# Replacements in an antibody Fv modelled against an archaeal DUF2283 domain-containing protein

Target, a DUF2283 domain-containing protein from Archaea: MKVTYDPEADIIYMVLRDGEVYDSREENEDIRLEYDKEGQLIGIEIMNARANLIAAIAKEISREINNALQTR

Starting Fv, with heavy (HC) and light (LC) chains each numbered sequentially: VH: QVQLKESGPGLVAPSQSLSITCTVSGLPSLSGDWNWVRQPPGKGLEWLGMILYFGLTAYNSTLKSRLSISKDNSKSQIFLKMNSLQTIDDARYYCVREKGRGRAFDYWGQGTLVTVSA VL: QAVVTQESALTTSPGETVTLTCRSSTGAVTTGNYANWVQEKPDHLFTGLIGATSNRVPGVPARFSGSLIGDKAALTITGAQTEDEAIYFCALLYNIDLVFGGGTKLTVL

Predicted structure:
């Protein structure tokens, strides 16, 4: 599996296997799945990558900080 | 400034193959997804296919058996190969960039005219 | 194969608001079709205007806007200008296939 990031487009790409796309499915507005002719997943695209990744991490960090402060 | 320039043979004999090179300048890498689009004389646009940033390809379902798209990141070039040309394939061929699938065609080449003639 | 249909021609005047439409043969156009709008001027000068239904390409004048209206994608030019006289193509994404409409010739008189 290869993971790459395009900083201009702000897209994380995950390539499971090289090949041709025969079917493409949008899981939501920011996640697209690419499938080959056998229906196997060969690519994952995460758009708005900074917002999607950083927001999730920031939320978890805030939760842990709040939990730690409540035990003081 | 980003510029896309297509270079092709101009004239192709029937049943032969077409090879077109898109050379990209002003963009430090081949960021985005790269499409080939053609316009027959006096007609509208037809999408041929694309190569995604990470190298996966997708093709127009009606033409896919004749098409091959590739790229060379080190040369900033995108390639179209099309087999078994006929006069119906007369068109101006364009390379076109988008930042993600369906997220706008923000850079267009000037196009290169291809004529299929005996 | 899906067919994408546009008005063949529209006429407007400077300062007027005009709306071009883009219809799908498969049903209502949705955000999942990622409607794109492209302008063609002489000689073969193509400029992308809108992607993903409503996202304006940087540098495109604010008078151009994209939306879904009823079952169609729409390009609205608010306060048309004489330089907006051009052919406008829409494109809809159907799974892996991108399908262009036939184009609308906009005349500004």
């Amino acid at each position: 599996m290869k993971v790459t990031y395009d900083p201009e487009a702000d897209i994380i790409y995950m390539v499971l296997r090289d090949g041709e796309v025969y079917d493409s499915r949008e899981e939501n507005e920011d996640i697209r799945l690419e499938y080959d002719k056998e229906g196997q997943l060969i690519g994952i695209e995460i758009m708005n990558a900074r917002a999607n990744l950083i927001a999730a991490i920031a939320k978890e960090i805030s939760r842990e900080i709040n939990n730690a402060l409540q035990t003081r | 400034q980003v510029q896309l320039k297509e270079s092709g043979p101009g004239l192709v004999a029937p049943s032969q193959s077409l090879s077109i090179t898109c050379t990209v300048s002003g963009l430090p890498s081949l960021s985005g997804d790269w499409n080939w689009v053609r316009q027959p004389p006096g007609k509208g646009l037809e999408w041929l296919g694309m190569i995604l940033y990470f190298g996966l390809t997708a093709y127009n379902s009606t033409l896919k058996s004749r098409l091959s798209i590739s790229k060379d990141n080190s040369k900033s070039q995108i390639f179209l190969k099309m087999n078994s040309l006929q006069t119906i394939d007369d068109a101006r061929y364009y390379c076109v960039r988008e930042k993600g699938r369906g997220r706008a065609f923000d850079y267009w080449g000037q196009g290169t005219l291809v004529t299929v003639s005996a | 194969q899906a067919v994408v249909t546009q008005e063949s021609a529209l006429t407007t005047s400077p300062g007027e608001t005009v709306t071009l439409t883009c219809r799908s043969s498969t049903g209502a156009v949705t955000t999942g079709n990622y409607a794109n709008w492209v302008q063609e001027k002489p000689d073969h000068l193509f400029t992308g205007l809108i992607g993903a239904t409503s996202n304006r390409v940087p540098g495109v004048p604010a008078r151009f806007s994209g939306s879904l209206i009823g079952d169609k994608a729409a390009l609205t030019i608010t306060g048309a200008q004489t330089e907006d006289e051009a052919i406008y193509f829409c494109a809809l994404l159907y799974n892996i296939d991108l399908v262009f409409g036939g184009g609308t010739k906009l005349t500004v008189l």

All structures and outcomes below were computed, and no affinity was measured.

## HC CDR3, LC CDR3 and HC CDR2

Round 1 tested HC R101K. The arginine hydrogen-bonded to target S24 and formed a salt bridge with E34, close to the like-charged R32. Should the binder carry this replacement, the prediction ran, its affinity would fall. The variant could not be placed reliably. Lysine preserved the charge, so arginine's reach and broader hydrogen-bonding group probably mattered.

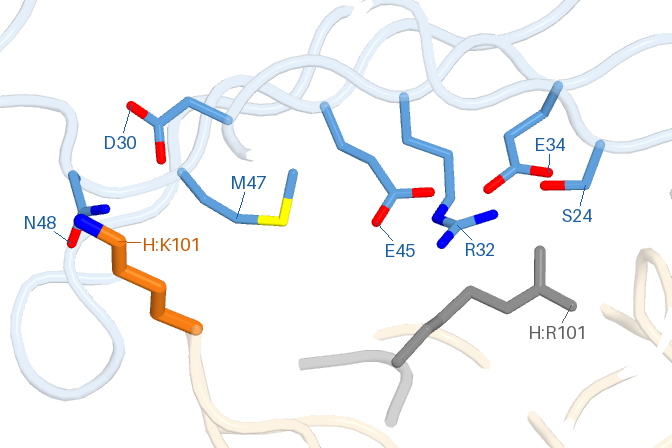
HC R101K overlaid on the earlier design's pose near S24, R32 and E34, with the old side chain gray, the new one orange and target residues blue. Only one of the repeated predictions is pictured each time, with dashes for its possible hydrogen bonds; a bond that most other predictions lack is treated as absent in the text.

Round 2 made LC I96V, where isoleucine lay against target V21, Y22 and D23. With valine, the binder was expected to bind about as tightly, and the starting design remained the incumbent. All these contacts persisted, suggesting that the extra methyl group added little.

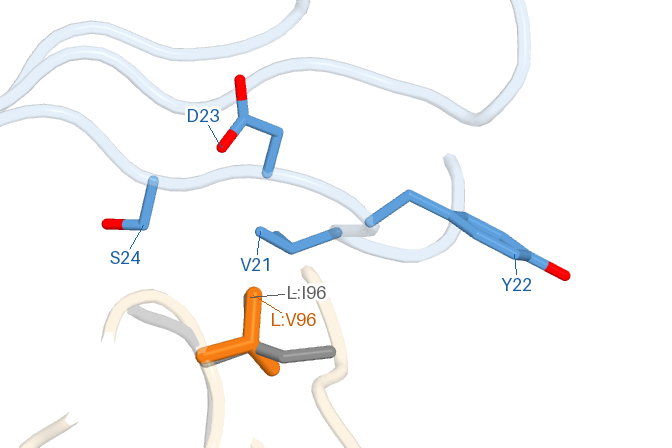
LC I96V beside target V21, Y22 and D23.

Round 3 introduced HC Y53Q, removing a ring that rested on target D6 and Y13. This rendered the binder less potent in the prediction. No dependable pose emerged, but a polar amide may have been a poor partner for the target's Y13 ring.

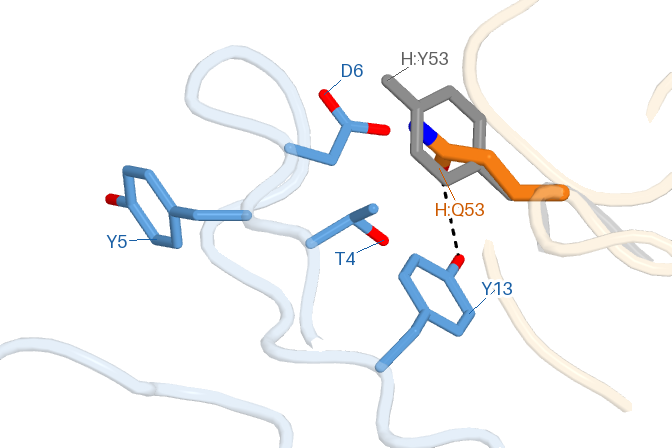
HC Y53Q with target T4, D6 and Y13.

Round 4 combined HC L27F, L52R and T57F. The leucines grazed the target, HC L27 at E8 and HC L52 at E34 and E45, while HC T57 paired its backbone with target G19 and V21. The predicted change in binding was negligible, and none was retained. HC R52 formed salt bridges with both glutamates, HC F57 kept the backbone pairing, and HC F27 stayed peripheral. Hydrogen bonds from HC CDR1 to target D6 and E8 disappeared, perhaps offsetting the new contacts.

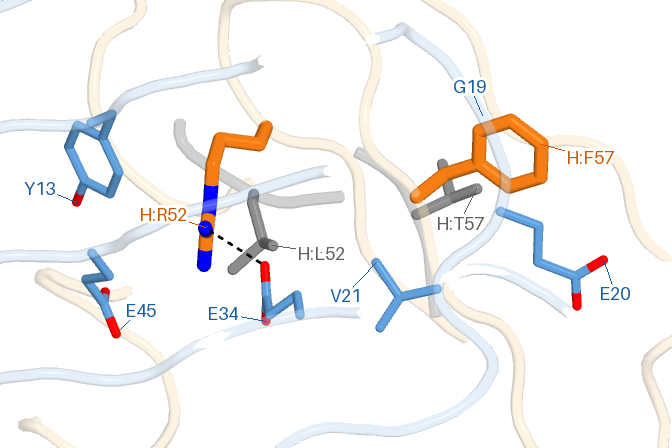
HC T57F and L52R with target G19, E20, V21, E34 and E45.

Round 5 tested HC Y59F, at a tyrosine lying against target E20. The computed verdict was neutral, and the incumbent stood. Phenylalanine made the same contact, so the hydroxyl appeared dispensable.

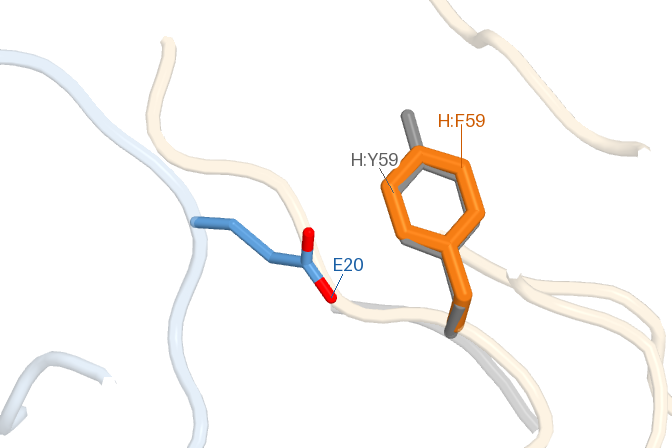
HC Y59F next to target E20.

Round 6 combined HC F54L with LC N95S and I96V. HC F54 covered target Y13, M14, V15, G43 and E45. LC N95 hydrogen-bonded to target D23 and the S24 backbone, and LC I96 lay along V21 to D23. Predicted binding was sharply up, and this variant became the incumbent.

HC L54 kept target Y13 and V15 and reached K2 and T4 on the N-terminal strand, while HC L56 gained contact with V15. LC S95 preserved both hydrogen bonds with a smaller side chain, and LC V96 kept its neighbours. Leucine may have fitted the strand surface better than a rigid ring, although neither HC F54L nor LC N95S was tested alone.

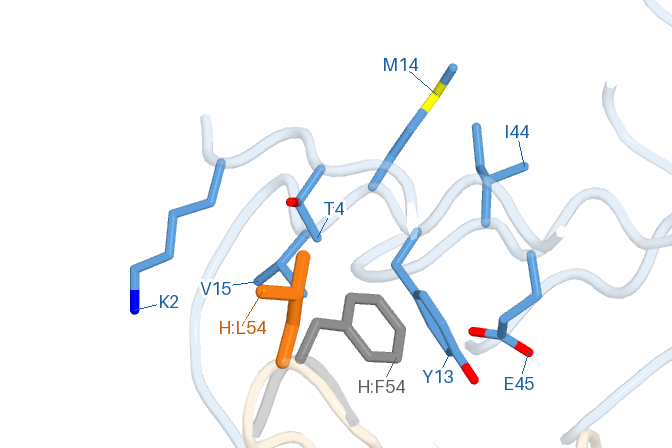
HC F54L with target K2, T4, Y13, M14, V15 and E45.

Round 7 brought together HC L52Y, Y53N and L56I. HC L52 touched target E45, HC Y53 touched T4, D6 and Y13, and HC L56 nestled among V15, D18, G19, V21, E34 and I42. Should the binder carry all three, its affinity was predicted to fall steeply. HC Y52 gained a hydrogen bond to target E34 and HC I56 kept leucine's partners, but HC N53 touched only Y13. HC D33 also lost its hydrogen bond to target Y13. The amide at HC 53 recalled round 3, though it could not be singled out.

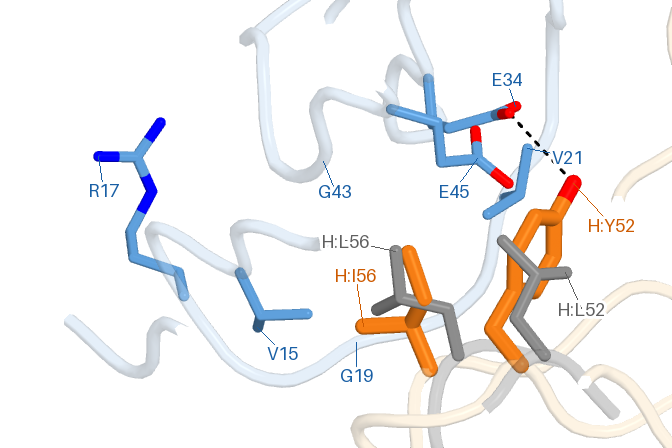
HC L56I and L52Y with target V15, V21, E34 and E45.

## Around target E26 and E34

Round 8 made LC G32K, at a glycine that only brushed target E26. With lysine, the binder was expected to bind about as tightly, and the replacement was not kept. Lysine formed no salt bridge and remained marginal, so a nearby opposite charge was apparently not enough.

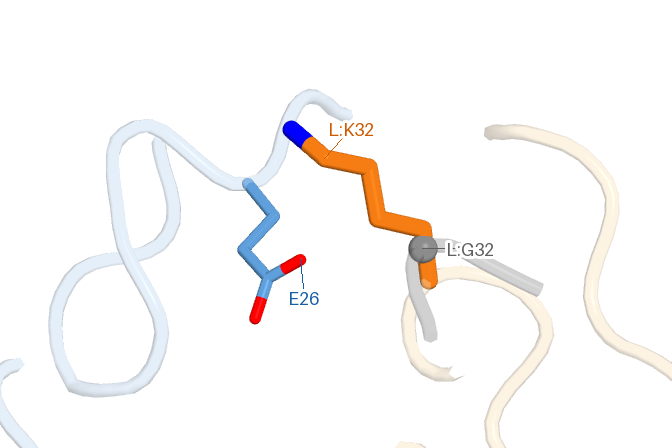
LC G32K near target E26.

Round 9 applied HC R101K to the current incumbent, whose arginine bonded to target S24 and E34 and lay against R32. It rendered the modelled binder far less potent. Lysine lost these partners and merely grazed target N48, while the HC R97 salt bridge to E8 and the HC D33 hydrogen bond to Y13 vanished. The arginine thus seemed to help hold the whole pose.

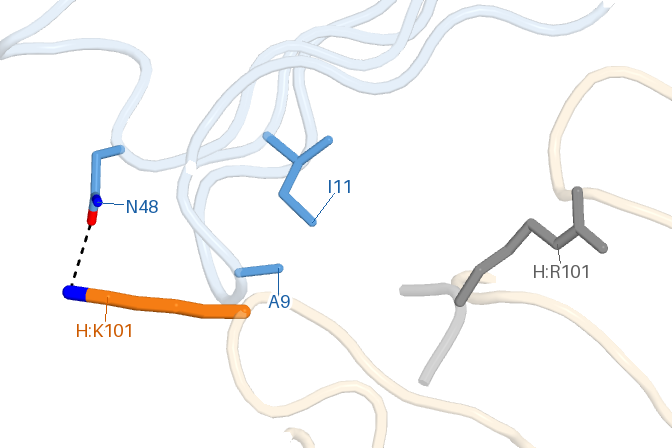
HC R101K near target A9, I11 and N48, with the old binder overlaid on the new pose.

Round 10 tested HC L56M, at the leucine set between target V15, V21, E34, I42 and the D18–G19 loop. The predicted change in binding was a large decrease. Methionine touched only target I42 and G43, and HC T57 lost its backbone bond to G19. An unbranched, flexible side chain probably filled this site less well.

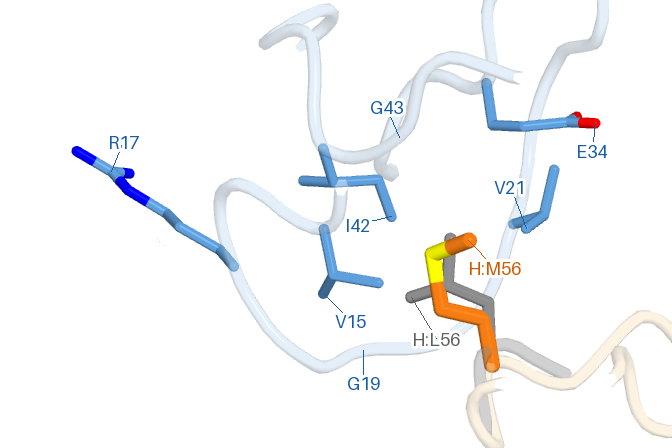
HC L56M among target V15, G19, V21, I42 and G43.

## The target's N-terminal strand and V21 region

Round 11 introduced HC Y53L, where tyrosine contacted target T4, D6 and Y13. The computed verdict was a gain, and the variant became the incumbent. Leucine kept target T4 and Y13 but no longer touched D6. Given the glutamine result, the position seemed to favor a compact, nonpolar side chain.

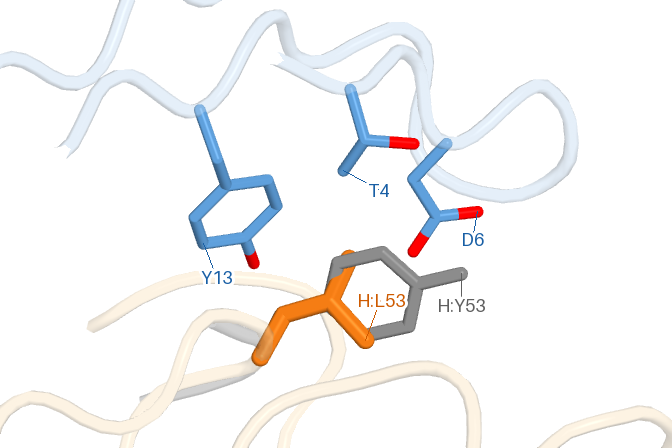
HC Y53L with target T4, D6 and Y13.

Round 12 combined HC S31Y, L53Y and K99Y. HC S31 skimmed target D6 and E8, HC L53 rested on T4 and Y13, and HC K99 lay against E8. Predicted binding was sharply down. HC Y31 and Y99 made hydrogen bonds to the target's Y5 backbone and D6, respectively. However, HC Y53 and D33 both lost target Y13, and HC R97 lost its bridge to E8. Together, the rings may have displaced better contacts.

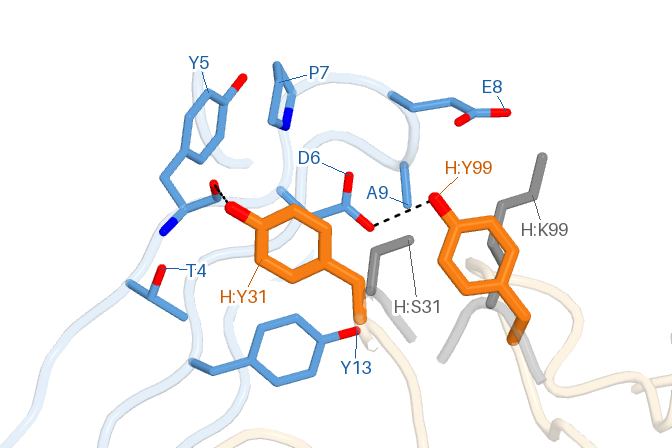
HC S31Y and K99Y with target Y5, D6, E8 and A9.

Round 13 returned to HC L56M in the updated incumbent, where leucine still touched target V15, D18, G19, V21, E34 and I42. Should the binder carry methionine here, its affinity was forecast to drop markedly. Most neighbours were retained this time, but target D18 and G19 were not, and the HC T57 backbone bond to G19 broke again. Leucine therefore appeared to support pairing with that loop.

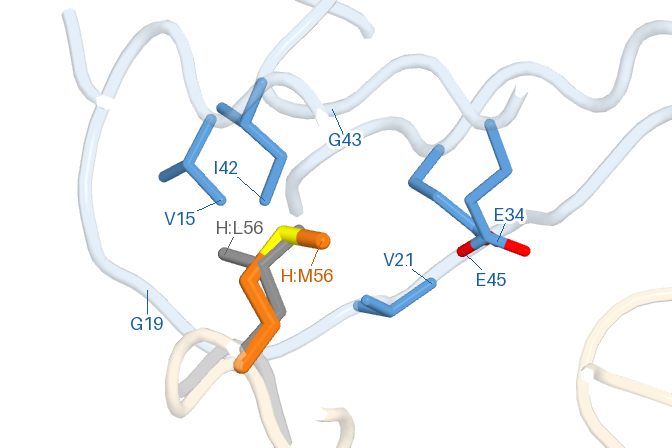
HC L56M with target V15, G19, V21, E34 and I42.

Round 14 made HC S31Q, at a serine in slight contact with target D6 and E8. With glutamine, the binder was expected to bind much as before, and the incumbent stood. The longer side chain only skimmed target D6, P7 and E8, consistent with a tolerant edge position.

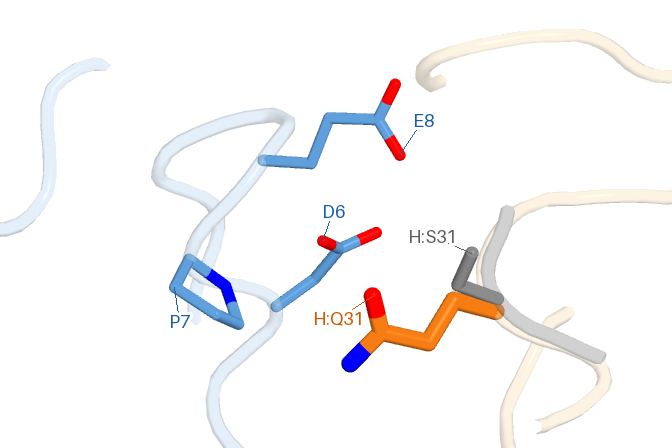
HC S31Q near target D6, P7 and E8.

Round 15 tested LC V96R, at the valine lying along target V21, Y22 and D23. It rendered the binder far less potent in the prediction. Arginine hydrogen-bonded to the target's Y22 backbone but lost D23 and formed no salt bridge. Since isoleucine and valine had performed alike, a small hydrophobic group probably suited this site better than a long, charged one.

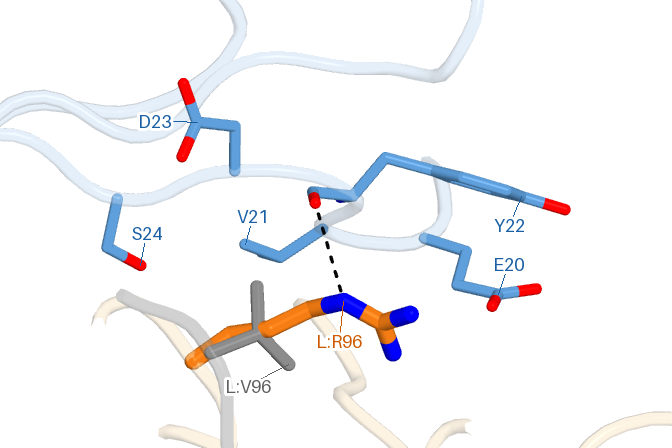
LC V96R with target V21, Y22 and D23.

## Around target Y13 and R32

Round 16 combined HC L53Y and R101Y with LC Y34G. HC L53 touched target T4 and Y13, HC R101 engaged S24, R32 and E34, and LC Y34 lay against and hydrogen-bonded to E26. The predicted change in binding was a large decrease. HC Y101 kept its neighbours without the target E34 salt bridge or S24 hydrogen bond, LC G34 made no lasting contact, and HC Y53 reversed the round 11 replacement. Any of the three could have contributed.

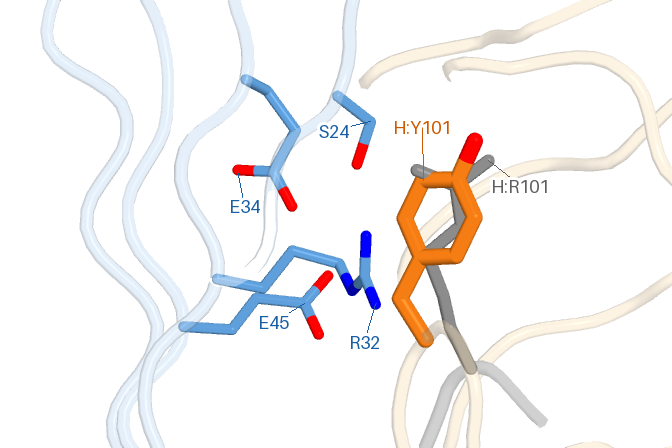
HC R101Y with target S24, R32 and E34.

Round 17 joined HC D33N, L54M and L56F. HC D33 hydrogen-bonded to target Y13, HC L54 spanned K2 to T4 and Y13 to V15, and HC L56 occupied its site by V15, V21 and I42. The computed verdict was a heavy loss. Without a trustworthy pose, contacts could not explain it, though all three positions had been well engaged.

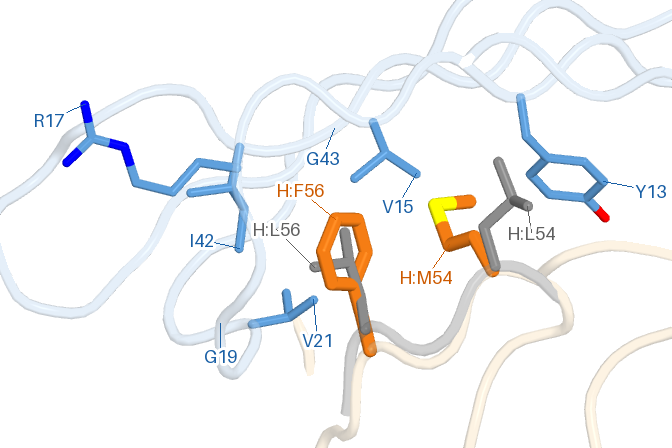
HC L56F and L54M with target Y13, V15, V21 and I42.

Round 18 introduced HC G32Y, at a glycine that lightly touched target D6. Predicted binding was steeply down. Tyrosine only grazed target E8, while neighbouring HC D33 lost Y13 and HC R97 lost its E8 salt bridge, although HC K99 gained one. The loop probably needed glycine's small size or backbone freedom.

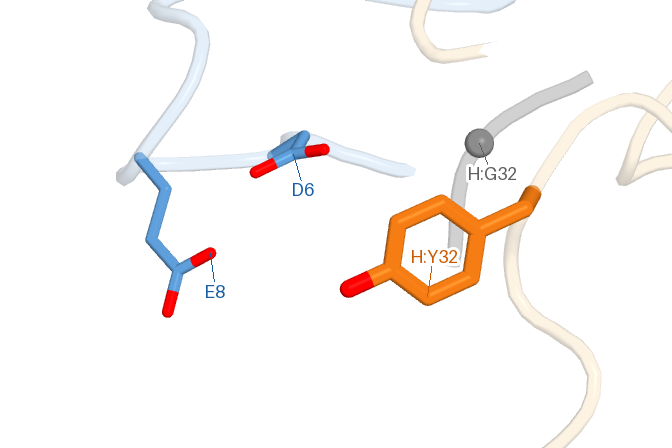
HC G32Y near target D6 and E8.

## The whole interface

The best design was the round 11 variant, carrying HC Y53L and F54L and LC N95S and I96V. Its interface was modelled with confidence, and it was predicted to bind far better than the starting Fv.

Its sequence was: VH: QVQLKESGPGLVAPSQSLSITCTVSGLPSLSGDWNWVRQPPGKGLEWLGMILLLGLTAYNSTLKSRLSISKDNSKSQIFLKMNSLQTIDDARYYCVREKGRGRAFDYWGQGTLVTVSA VL: QAVVTQESALTTSPGETVTLTCRSSTGAVTTGNYANWVQEKPDHLFTGLIGATSNRVPGVPARFSGSLIGDKAALTITGAQTEDEAIYFCALLYSVDLVFGGGTKLTVL

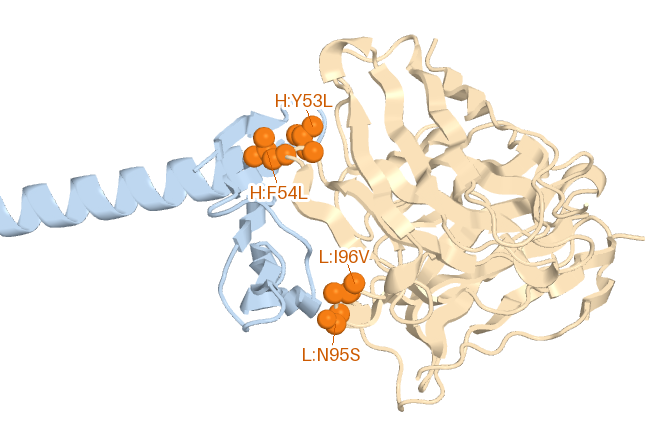
The final complex, with the target pale blue, the binder pale orange and side chains that differ from the start as orange spheres.

The predictions favored leucines at HC 53, 54 and 56, covering the target's strands around T4, Y13, V15 and I42, with the HC 57 backbone paired to G19 and V21. They favored arginine at HC 101 for target S24 and E34, a small hydrophobic residue at LC 96, and glycine at HC 32. The best design also had serine at LC 95 bonding to target D23 and S24, and linked HC D33 to Y13, HC R97 to E8 and LC Y34 to E26, although none of these positions was varied alone.

The predictions disfavored glutamine at HC 53, methionine at HC 56, lysine at HC 101, arginine at LC 96 and a bulky ring at HC 32. Despite the target's many acidic residues, added positive charge brought no predicted gain. Close nonpolar fit, with the existing polar contacts preserved, fared best.